# Designing a nanobody against a Guyparkeria DUF192 protein

The target is a DUF192 domain-containing protein from Guyparkeria.

Target sequence: MWLGGERFQVELATTPTSRQRGLMHRPPLADNQGMLFIYPDEAPRSFWMKNVSFAIDILYLDADWRLVQRHESVPPCRRDPCPGYPSDAAARYVLELSAGTASRLSLERGTQIDPPVPVDAPKKKAPD

Starting nanobody, numbered sequentially like the target: EVQLVESGGGLVQPGGSLRLSCAASGYTSSINGMGWYRQAPGKGREFVAAISRSGGTNYADSVKGRFTISRDNSKNTVYLQMNSLRAEDTAVYYCAAQVGGNGGPVYWGQGTQVTVSS

Predicted structure:
């Protein structure tokens, strides 16, 4: 997908299981990598850093792909139990990027994101 | 599915104390941890305290030394003892149950109002 004029390779988390796992037990993201979480509904979300060993940016997007909340440079959880990072607003998509990416690309609340493909309910899909 | 019911909120003077309760029901065996968040008018919901299945605890810096999260003999009820309350602690307090990993889900209660004013 394209963010701030740069191409990113994002892994899709489209099932309940893949969304729950997320970036858990993964090596650090490269600067051009991320994970896109796709939900069947638009609802308040809360992500946490349990078993995520590197800092990330967490971006919450509404059904229109507009950035509604962000948490920048969220640190690894050093102590169980881990705190959550709520969206506050309803979100249908969540984008996890390497820490500092949102500031570098000026991805702020209200920014319109170009979707990687037309999306509907979460399910496996082929690119166009 | 998990349901959460909070209780114990109210009006209290600065320096006072309150104890919040949160009872969980449903698929409670899937809960990895429970905690409290709060939301003041016009602000985002912020983390307050959490307790894991193993009994470990974590607190926001703003409440350390004043608030204590605990669990009774049942793993399905958690408490937040709030001491030395300040006006800035005024918020709706939400119980949360973390079920999954990085991407949730998280279940929320309906919230209980805590007001600290003289």
């Amino acid at each position: 997908m394209w963010l701030g004029g740069e191409r990113f390779q994002v892994e899709l988390a489209t099932t309940p299981t893949s969304r729950q796992r997320g970036l858990m037990h993964r090596p650090p993201l490269a600067d051009n990598q991320g994970m896109l979480f796709i939900y069947p509904d638009e609802a308040p979300r809360s992500f946490w850093m349990k078993n995520v060993s590197f800092a990330i940016d967490i971006l919450y997007l509404d059904a229109d792909w507009r950035l509604v909340q962000r948490h920048e440079s969220v640190p690894p959880c050093r102590r169980d139990p881990c705190p959550g990072y709520p969206s506050d607003a309803a979100a249908r998509y969540v984008l996890e990027l390497s820490a500092g990416t949102a500031s570098r690309l000026s991805l702020e609340r209200g920014t319109q994101i170009d979707p990687p493909v037309p999306v509907d309910a979460p399910k496996k899909k082929a690119p166009d | 599915e998990v349901q959460l019911v909070e209780s114990g909120g109210g009006l209290v003077q600065p320096g006072g104390s309150l104890r919040l309760s949160c009872a969980a029901s449903g698929y409670t065996s899937s809960i990895n941890g429970m905690g409290w968040y709060r939301q003041a008018p016009g602000k985002g919901r912020e983390f307050v305290a959490a307790i894991s299945r193993s009994g470990g605890t974590n607190y926001a810096d703003s409440v350390k030394g004043r608030f204590t999260i605990s669990r009774d003999n049942s793993k399905n009820t958690v408490y937040l003892q709030m001491n030395s309350l300040r006006a800035e602690d005024t918020a709706v307090y939400y119980c949360a149950a973390q079920v999954g990993g990085n991407g949730g889900p998280v279940y929320w209660g309906q919230g209980t109002q805590v007001t600290v004013s003289s």

All structures and binding effects here are computer predictions, not measurements.

## Variant 1

Q: The starting nanobody is the template, the design to beat. It has no reliable pose on the target, so its CDR2 residues A50 and N58 have no assignable contacts. Is A50W with N58Y positive, negative or null for predicted affinity?

A: Negative, most likely. The added aromatic bulk leaves the pose unresolved, so contacts cannot explain the decline.

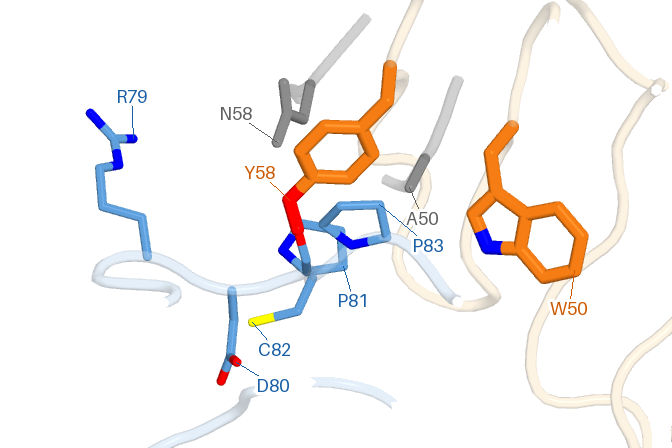
Binder substitutions A50W and N58Y near target R79 to P83, with old side chains gray, new ones orange and target residues blue. Dashes in these pictures mark polar contacts in a single prediction; a bond that most other predictions lack is treated as absent in the text.

## Variant 2

Q: The binder's A50 and S52 in CDR2 and N102 in CDR3 have no established partners. Do A50G, S52D and N102R strengthen its hold on the target?

A: No, predicted binding gets weaker. The placement stays uncertain, and the two new charges cannot be judged separately from the loss of alanine's methyl group.

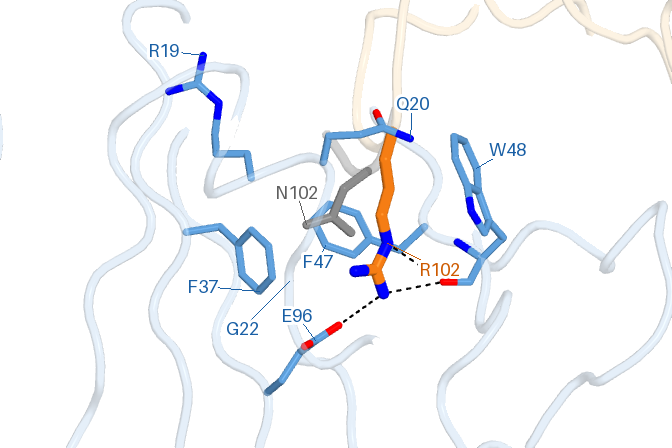
Binder N102R, with old and new designs overlaid, near target R19, Q20, F47, W48 and E96.

## Variant 3

Q: G100 lies in the binder's CDR3, with no known target contact. Is G100D favourable or unfavourable for binding?

A: Neither; the prediction looks neutral. Adding an acidic side chain produces no dependable pose, and the template is unchanged.

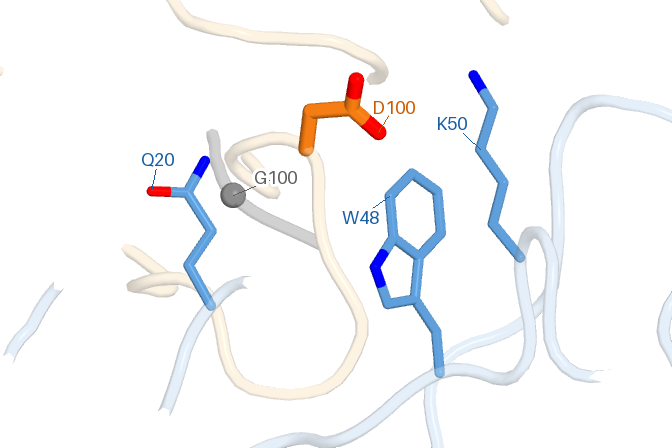
Binder G100D near target Q20, W48 and K50.

## Variant 4

Q: Neither G56 in CDR2 nor G104 in CDR3 can be placed against the target. How do G56Q and G104H rate for affinity?

A: Negative, by prediction. Replacing glycines restricts the backbone shapes a loop can adopt, but with the pose still unsettled, that explanation is only a guess.

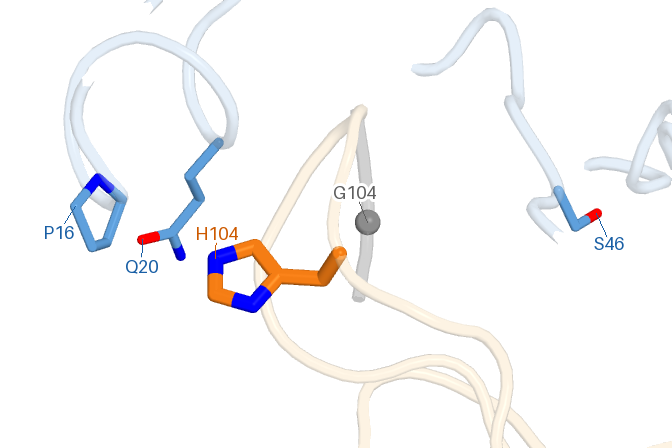
Binder G104H near target P16, Q20 and S46.

## Variant 5

Q: The binder's G56 in CDR2 and G101 and P105 in CDR3 likewise lack defined contacts. Do G56W, G101T and P105H tighten binding?

A: No, binding is expected to weaken. No trustworthy arrangement emerges to show which substitution is responsible.

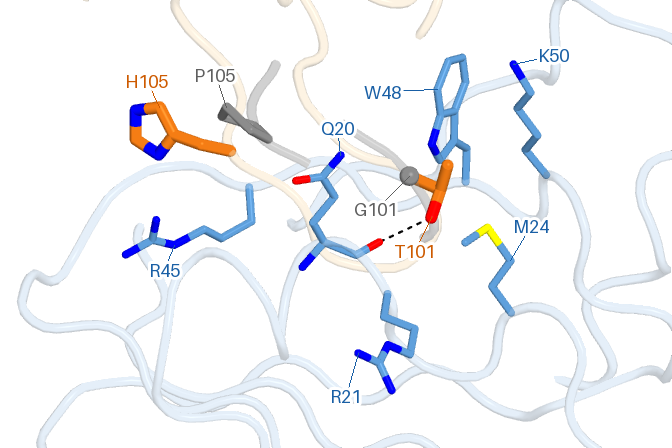
Binder G101T and P105H near target Q20, R21, R45 and W48.

## Variant 6

Q: CDR3 residue P105 has no assignable partner in the template. Is P105R, made alone, favourable or unfavourable?

A: Favourable, with a large predicted gain. The nanobody now adopts a well-defined pose, with R105 resting against target A43. That modest contact hardly explains the gain. Removing proline's rigid ring may help CDR3 lie along the target's P44 to S46 loop, although histidine here brought no benefit in variant 5's combination. This variant becomes the template.

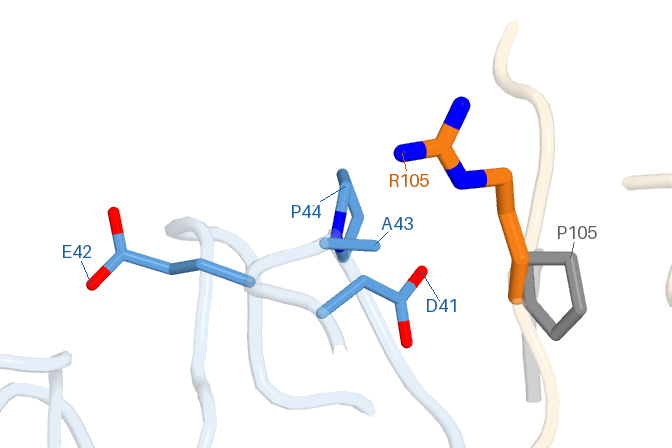
Binder P105R, with old and new designs overlaid, near target D41, E42, A43 and P44.

## Variant 7

Q: The binder's V106, in CDR3, forms a backbone-to-backbone hydrogen bond with target P44 and lies against target R45 and S46. Is V106Y positive, negative or null for affinity?

A: Strongly negative, most likely. The model loses its defined pose. Compact valine probably lets the two backbones approach closely, whereas a tyrosine ring may force them apart.

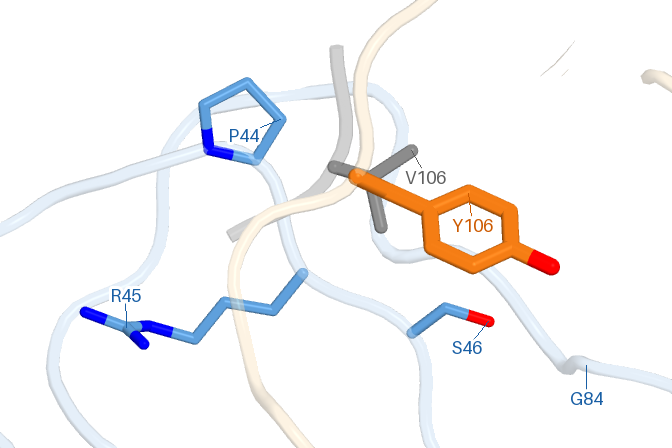
Binder V106Y near target P44, R45, S46 and G84.

## Variant 8

Q: In CDR2, N58 touches target R79 and P81 and hydrogen-bonds to their backbone. In CDR3, G101 grazes target Q20 and W48, and R105 meets target A43. Do N58S, G101H and R105G strengthen the binder's hold?

A: No, predicted binding gets much weaker, and the pose becomes unreliable. Serine may be too short to replace asparagine's bonds, but either CDR3 substitution could also be responsible.

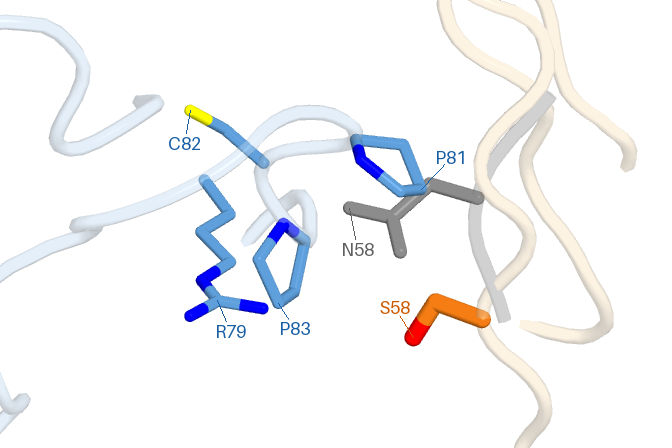
Binder N58S near target R79, P81, C82 and P83.

## Variant 9

Q: The template's N58 bonds to the backbone of target R79 and P81. Is N58Q alone favourable or unfavourable?

A: Unfavourable in the model. Q58 still touches target P81, but the hydrogen bonds disappear. Glutamine carries the same amide on a longer chain, which suggests that this target loop needs the amide at asparagine's reach.

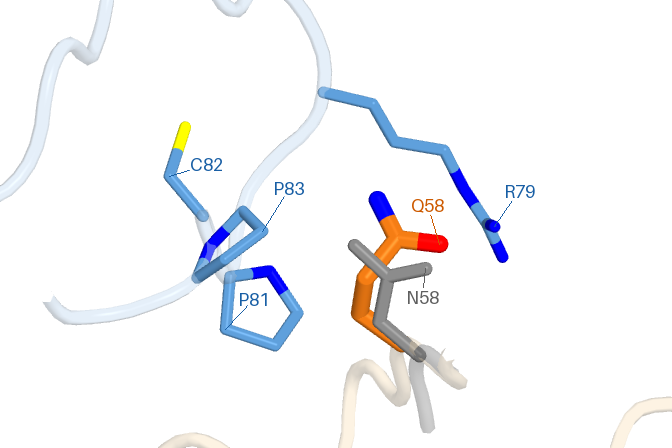
Binder N58Q near target R79, P81, C82 and P83.

## Variant 10

Q: In CDR3, N102 sits against target F47 and W48 and bonds to W48's backbone, while its own backbone bonds to target Q20 and Y39. Binder G104 only brushes target P44 to S46. How do N102W and G104L rate?

A: Negative for predicted affinity. W102 keeps only the contact with W48. L104 reaches target Y39 and makes a backbone hydrogen bond to target R45, but binder Q98 loses its bond to the backbone of target S46. Together, the bulky side chains seem to disturb the loop's fit.

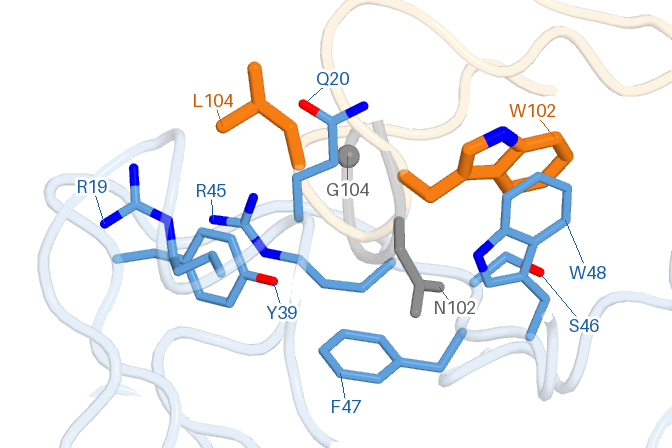
Binder N102W and G104L near target Y39, R45, S46, F47 and W48.

## Variant 11

Q: G33, in CDR1, has no persistent target contact, while N102 of CDR3 lies against target F47 and W48 and bonds to target Q20, Y39 and W48. Do G33R and N102L strengthen binding?

A: Yes, predicted binding strengthens. R33 leans on target W48 and bonds to the backbone of target C82. L102 gives up the hydrogen bond to W48, keeps its backbone bonds to Q20 and Y39, and nestles among target R19, F37, F47 and W48. Leucine plausibly suits this aromatic pocket, though the gain cannot be divided between the substitutions. Both enter the template.

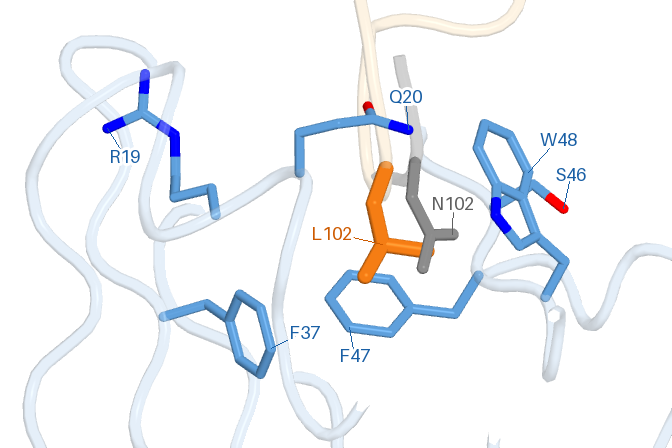
Binder N102L near target R19, Q20, F37, F47 and W48.

## Variant 12

Q: The binder's R33 engages target W48 and C82, and its S52 touches target P81. Its G103, in CDR3, makes backbone hydrogen bonds to target R45 and S46. Are R33Y, S52H and G103S together favourable or unfavourable?

A: Very unfavourable, as predicted. The binder no longer has a credible placement. Rings at positions 33 and 52 might crowd the target's P81 loop, but no single cause can be picked out.

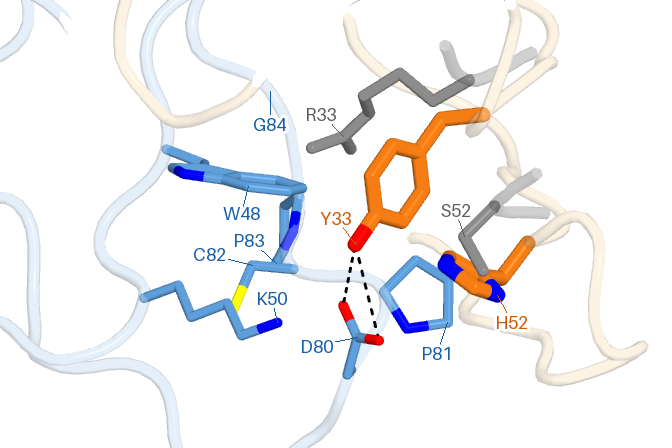
Binder R33Y and S52H near target W48, P81, C82 and P83.

## Variant 13

Q: The binder's L102 occupies the pocket formed by target R19, F37, F47 and W48. Is L102Y positive, negative or null for affinity?

A: Negative, most likely. Y102 keeps leucine's contacts, adds packing against target Q20, and hydrogen-bonds to target E96 and the backbone of W48. However, neighbouring binder G103 loses its backbone pairing with target S46. The larger ring may shift the loop, costing more than the added contacts repay.

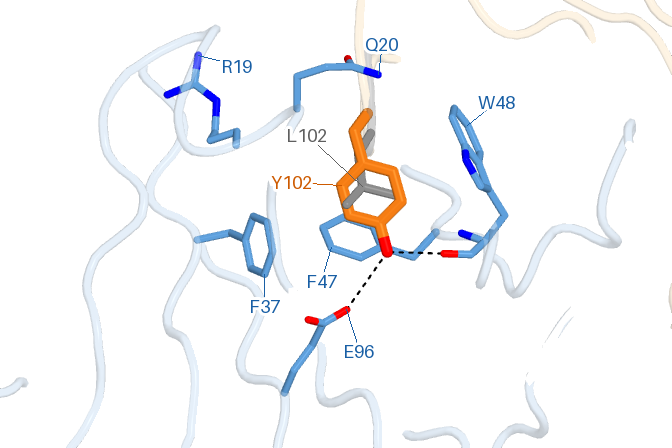
Binder L102Y near target R19, Q20, F37, F47, W48 and E96.

## Variant 14

Q: In CDR2, T57's backbone bonds to target R79, and N58 bonds to the backbone of target R79 and P81. In CDR3, G103 bonds to target R45 and S46. Do T57N, N58S and G103L improve the binder's grip?

A: No, binding is computed to be far weaker, with no dependable pose. Disturbing the hydrogen-bonding residues of two loops at once may leave too little to anchor the binder.

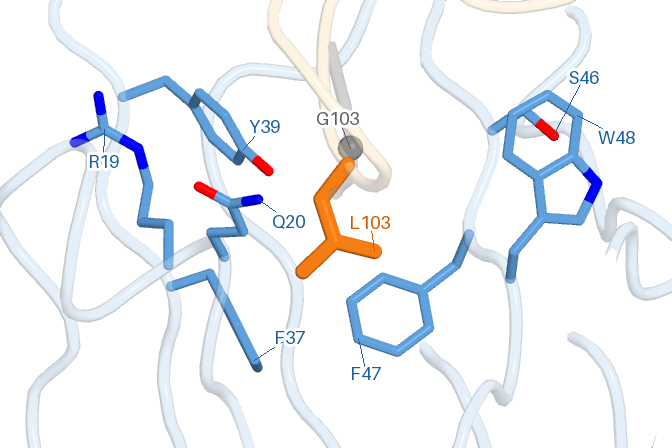
Binder G103L near target R19, Q20, Y39, S46, F47 and W48.

## Variant 15

Q: The binder's N58 bonds to the target's R79 and P81 backbone, and its L102 fills the pocket beside target F37. Is N58Q with L102I favourable or unfavourable?

A: Unfavourable, by a wide predicted margin. Q58 touches target P81 and P83 without hydrogen bonding, and binder T57 loses its bond to R79. I102 retains the backbone bonds to target Q20 and Y39 and contacts Q20, F47 and W48, but misses R19 and F37. N58Q was already costly alone, and isoleucine's earlier branch point may add a poorer pocket fit.

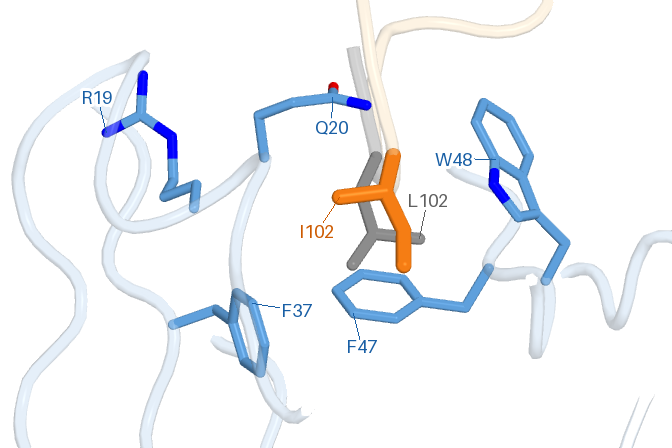
Binder L102I near target R19, Q20, F37, F47 and W48.

## Variant 16

Q: The binder's G103 holds target R45 and S46 through backbone hydrogen bonds. How does G103Y alone rate for affinity?

A: Strongly negative in the prediction. Y103 trades those bonds for contact with target R19 and a backbone bond to target Y39, while binder V106 gains contact with target P44. Binder L102 loses its bonds to target Q20 and Y39 and its contact with F37. In this template, tyrosine appears to dislodge leucine without taking over the pocket.

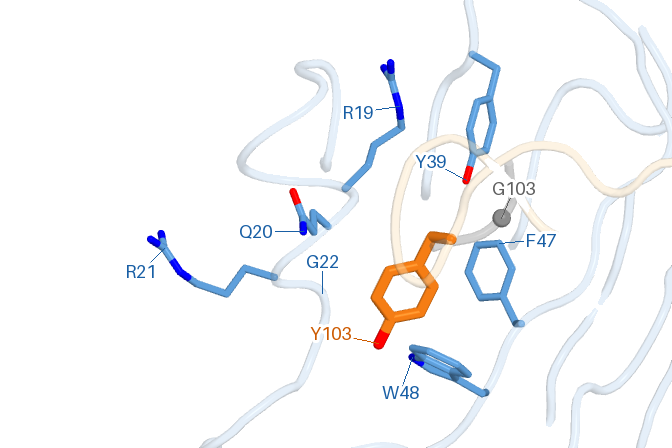
Binder G103Y near target R19, Q20, Y39, F47 and W48.

## Variant 17

Q: The binder's R33 engages target W48 and C82, its G103 bonds to target R45 and S46, and its R105 touches target A43. Do R33V, G103Y and R105Y strengthen binding?

A: Yes, the model predicts stronger binding. V33 rests on target P81. Y103 settles among target R19, Q20, F47 and W48, bonding to W48's backbone and, through its own backbone, to target Y39. Y105 lies against target Y39, D41 and R45 and hydrogen-bonds to D41.

Binder L102 loses the same contacts as in variant 16, but binder G104 now pairs with target S46's backbone, binder V106 gains contact with target P44, and the binder's framework R45 bonds to target D88. CDR3 seems to have shifted by one residue, with Y103 inheriting the pocket. Since G103Y alone was harmful, this fit probably depends on V33, Y105 or both. All three enter the template.

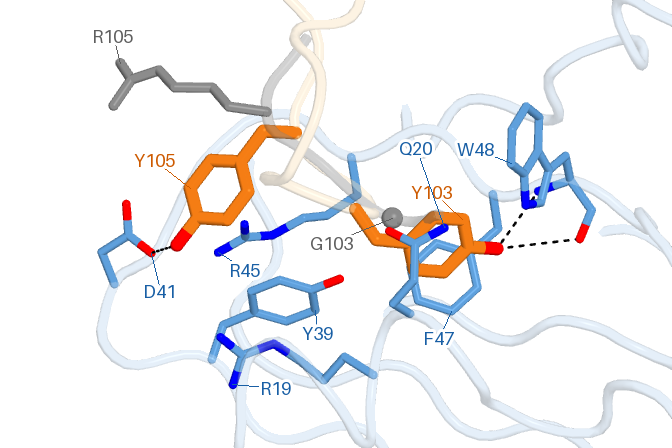
Binder G103Y and R105Y, with old and new designs overlaid, near target R19, Q20, Y39, D41, R45, F47 and W48.

## Variant 18

Q: The binder's T57 and N58 bond to the target's R79 to P81 loop, while its Y105 touches target Y39, D41 and R45 and bonds to D41. Are T57Q, N58Y and Y105F favourable or unfavourable?

A: Highly unfavourable, according to the prediction, and the pose becomes uncertain. Phenylalanine lacks the hydroxyl that could bond to D41, and tyrosine lacks N58's amide. Either loss could matter, as could T57Q.

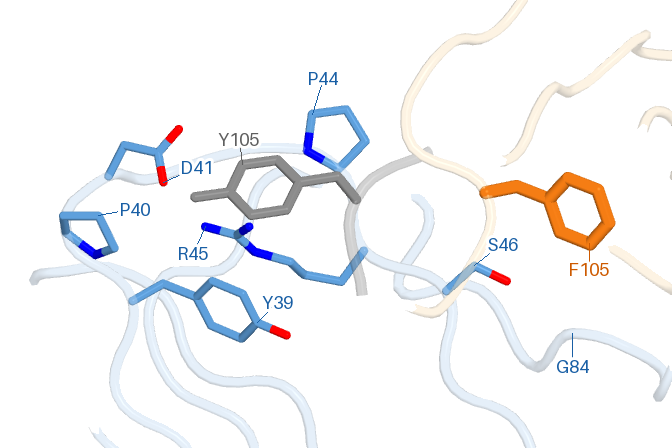
Binder Y105F, overlaid on the template's pose, near target Y39, D41, P44 and R45.

## What does this target want from a binder?

Variant 17 is the best design, with a well-defined modelled interface and far better predicted binding than the start. It carries G33V, N102L, G103Y and P105Y.

Final sequence: EVQLVESGGGLVQPGGSLRLSCAASGYTSSINVMGWYRQAPGKGREFVAAISRSGGTNYADSVKGRFTISRDNSKNTVYLQMNSLRAEDTAVYYCAAQVGGLYGYVYWGQGTQVTVSS

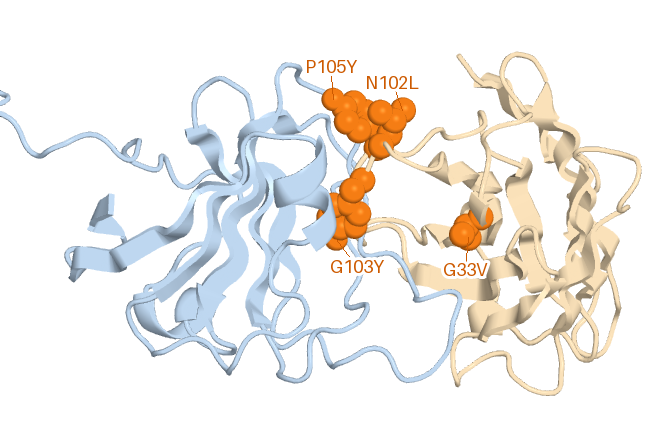
The final complex, with the target pale blue, the binder pale orange and side chains that differ from the start as orange spheres.

The predictions favor a CDR3 that follows the target's P44 to S46 loop, with binder Q98 and G104 bonding to S46's backbone and a compact valine at 106. They also favor a well-seated hydrophobic or aromatic side chain beside target F47 and W48. That is L102 in the earlier arrangement and Y103 in the final one, where it comes with V33 and with Y105 reaching target D41.

At the target's R79 to P83 loop, the models favor asparagine at binder position 58, supported by T57's backbone and by small side chains at 33, 50 and 52 around target P81. The binder's framework completes the interface, though it was never varied: Y37 meets target G84 and P86, R45 meets D88, F47 meets P83, and W108 meets P44 and P86.

The predictions argue against lengthening N58, putting tyrosine at 102 or 106, or introducing Y103 without its accompanying substitutions. Extra contacts do not appear to pay when they cost the hydrogen bonds to the target's backbone.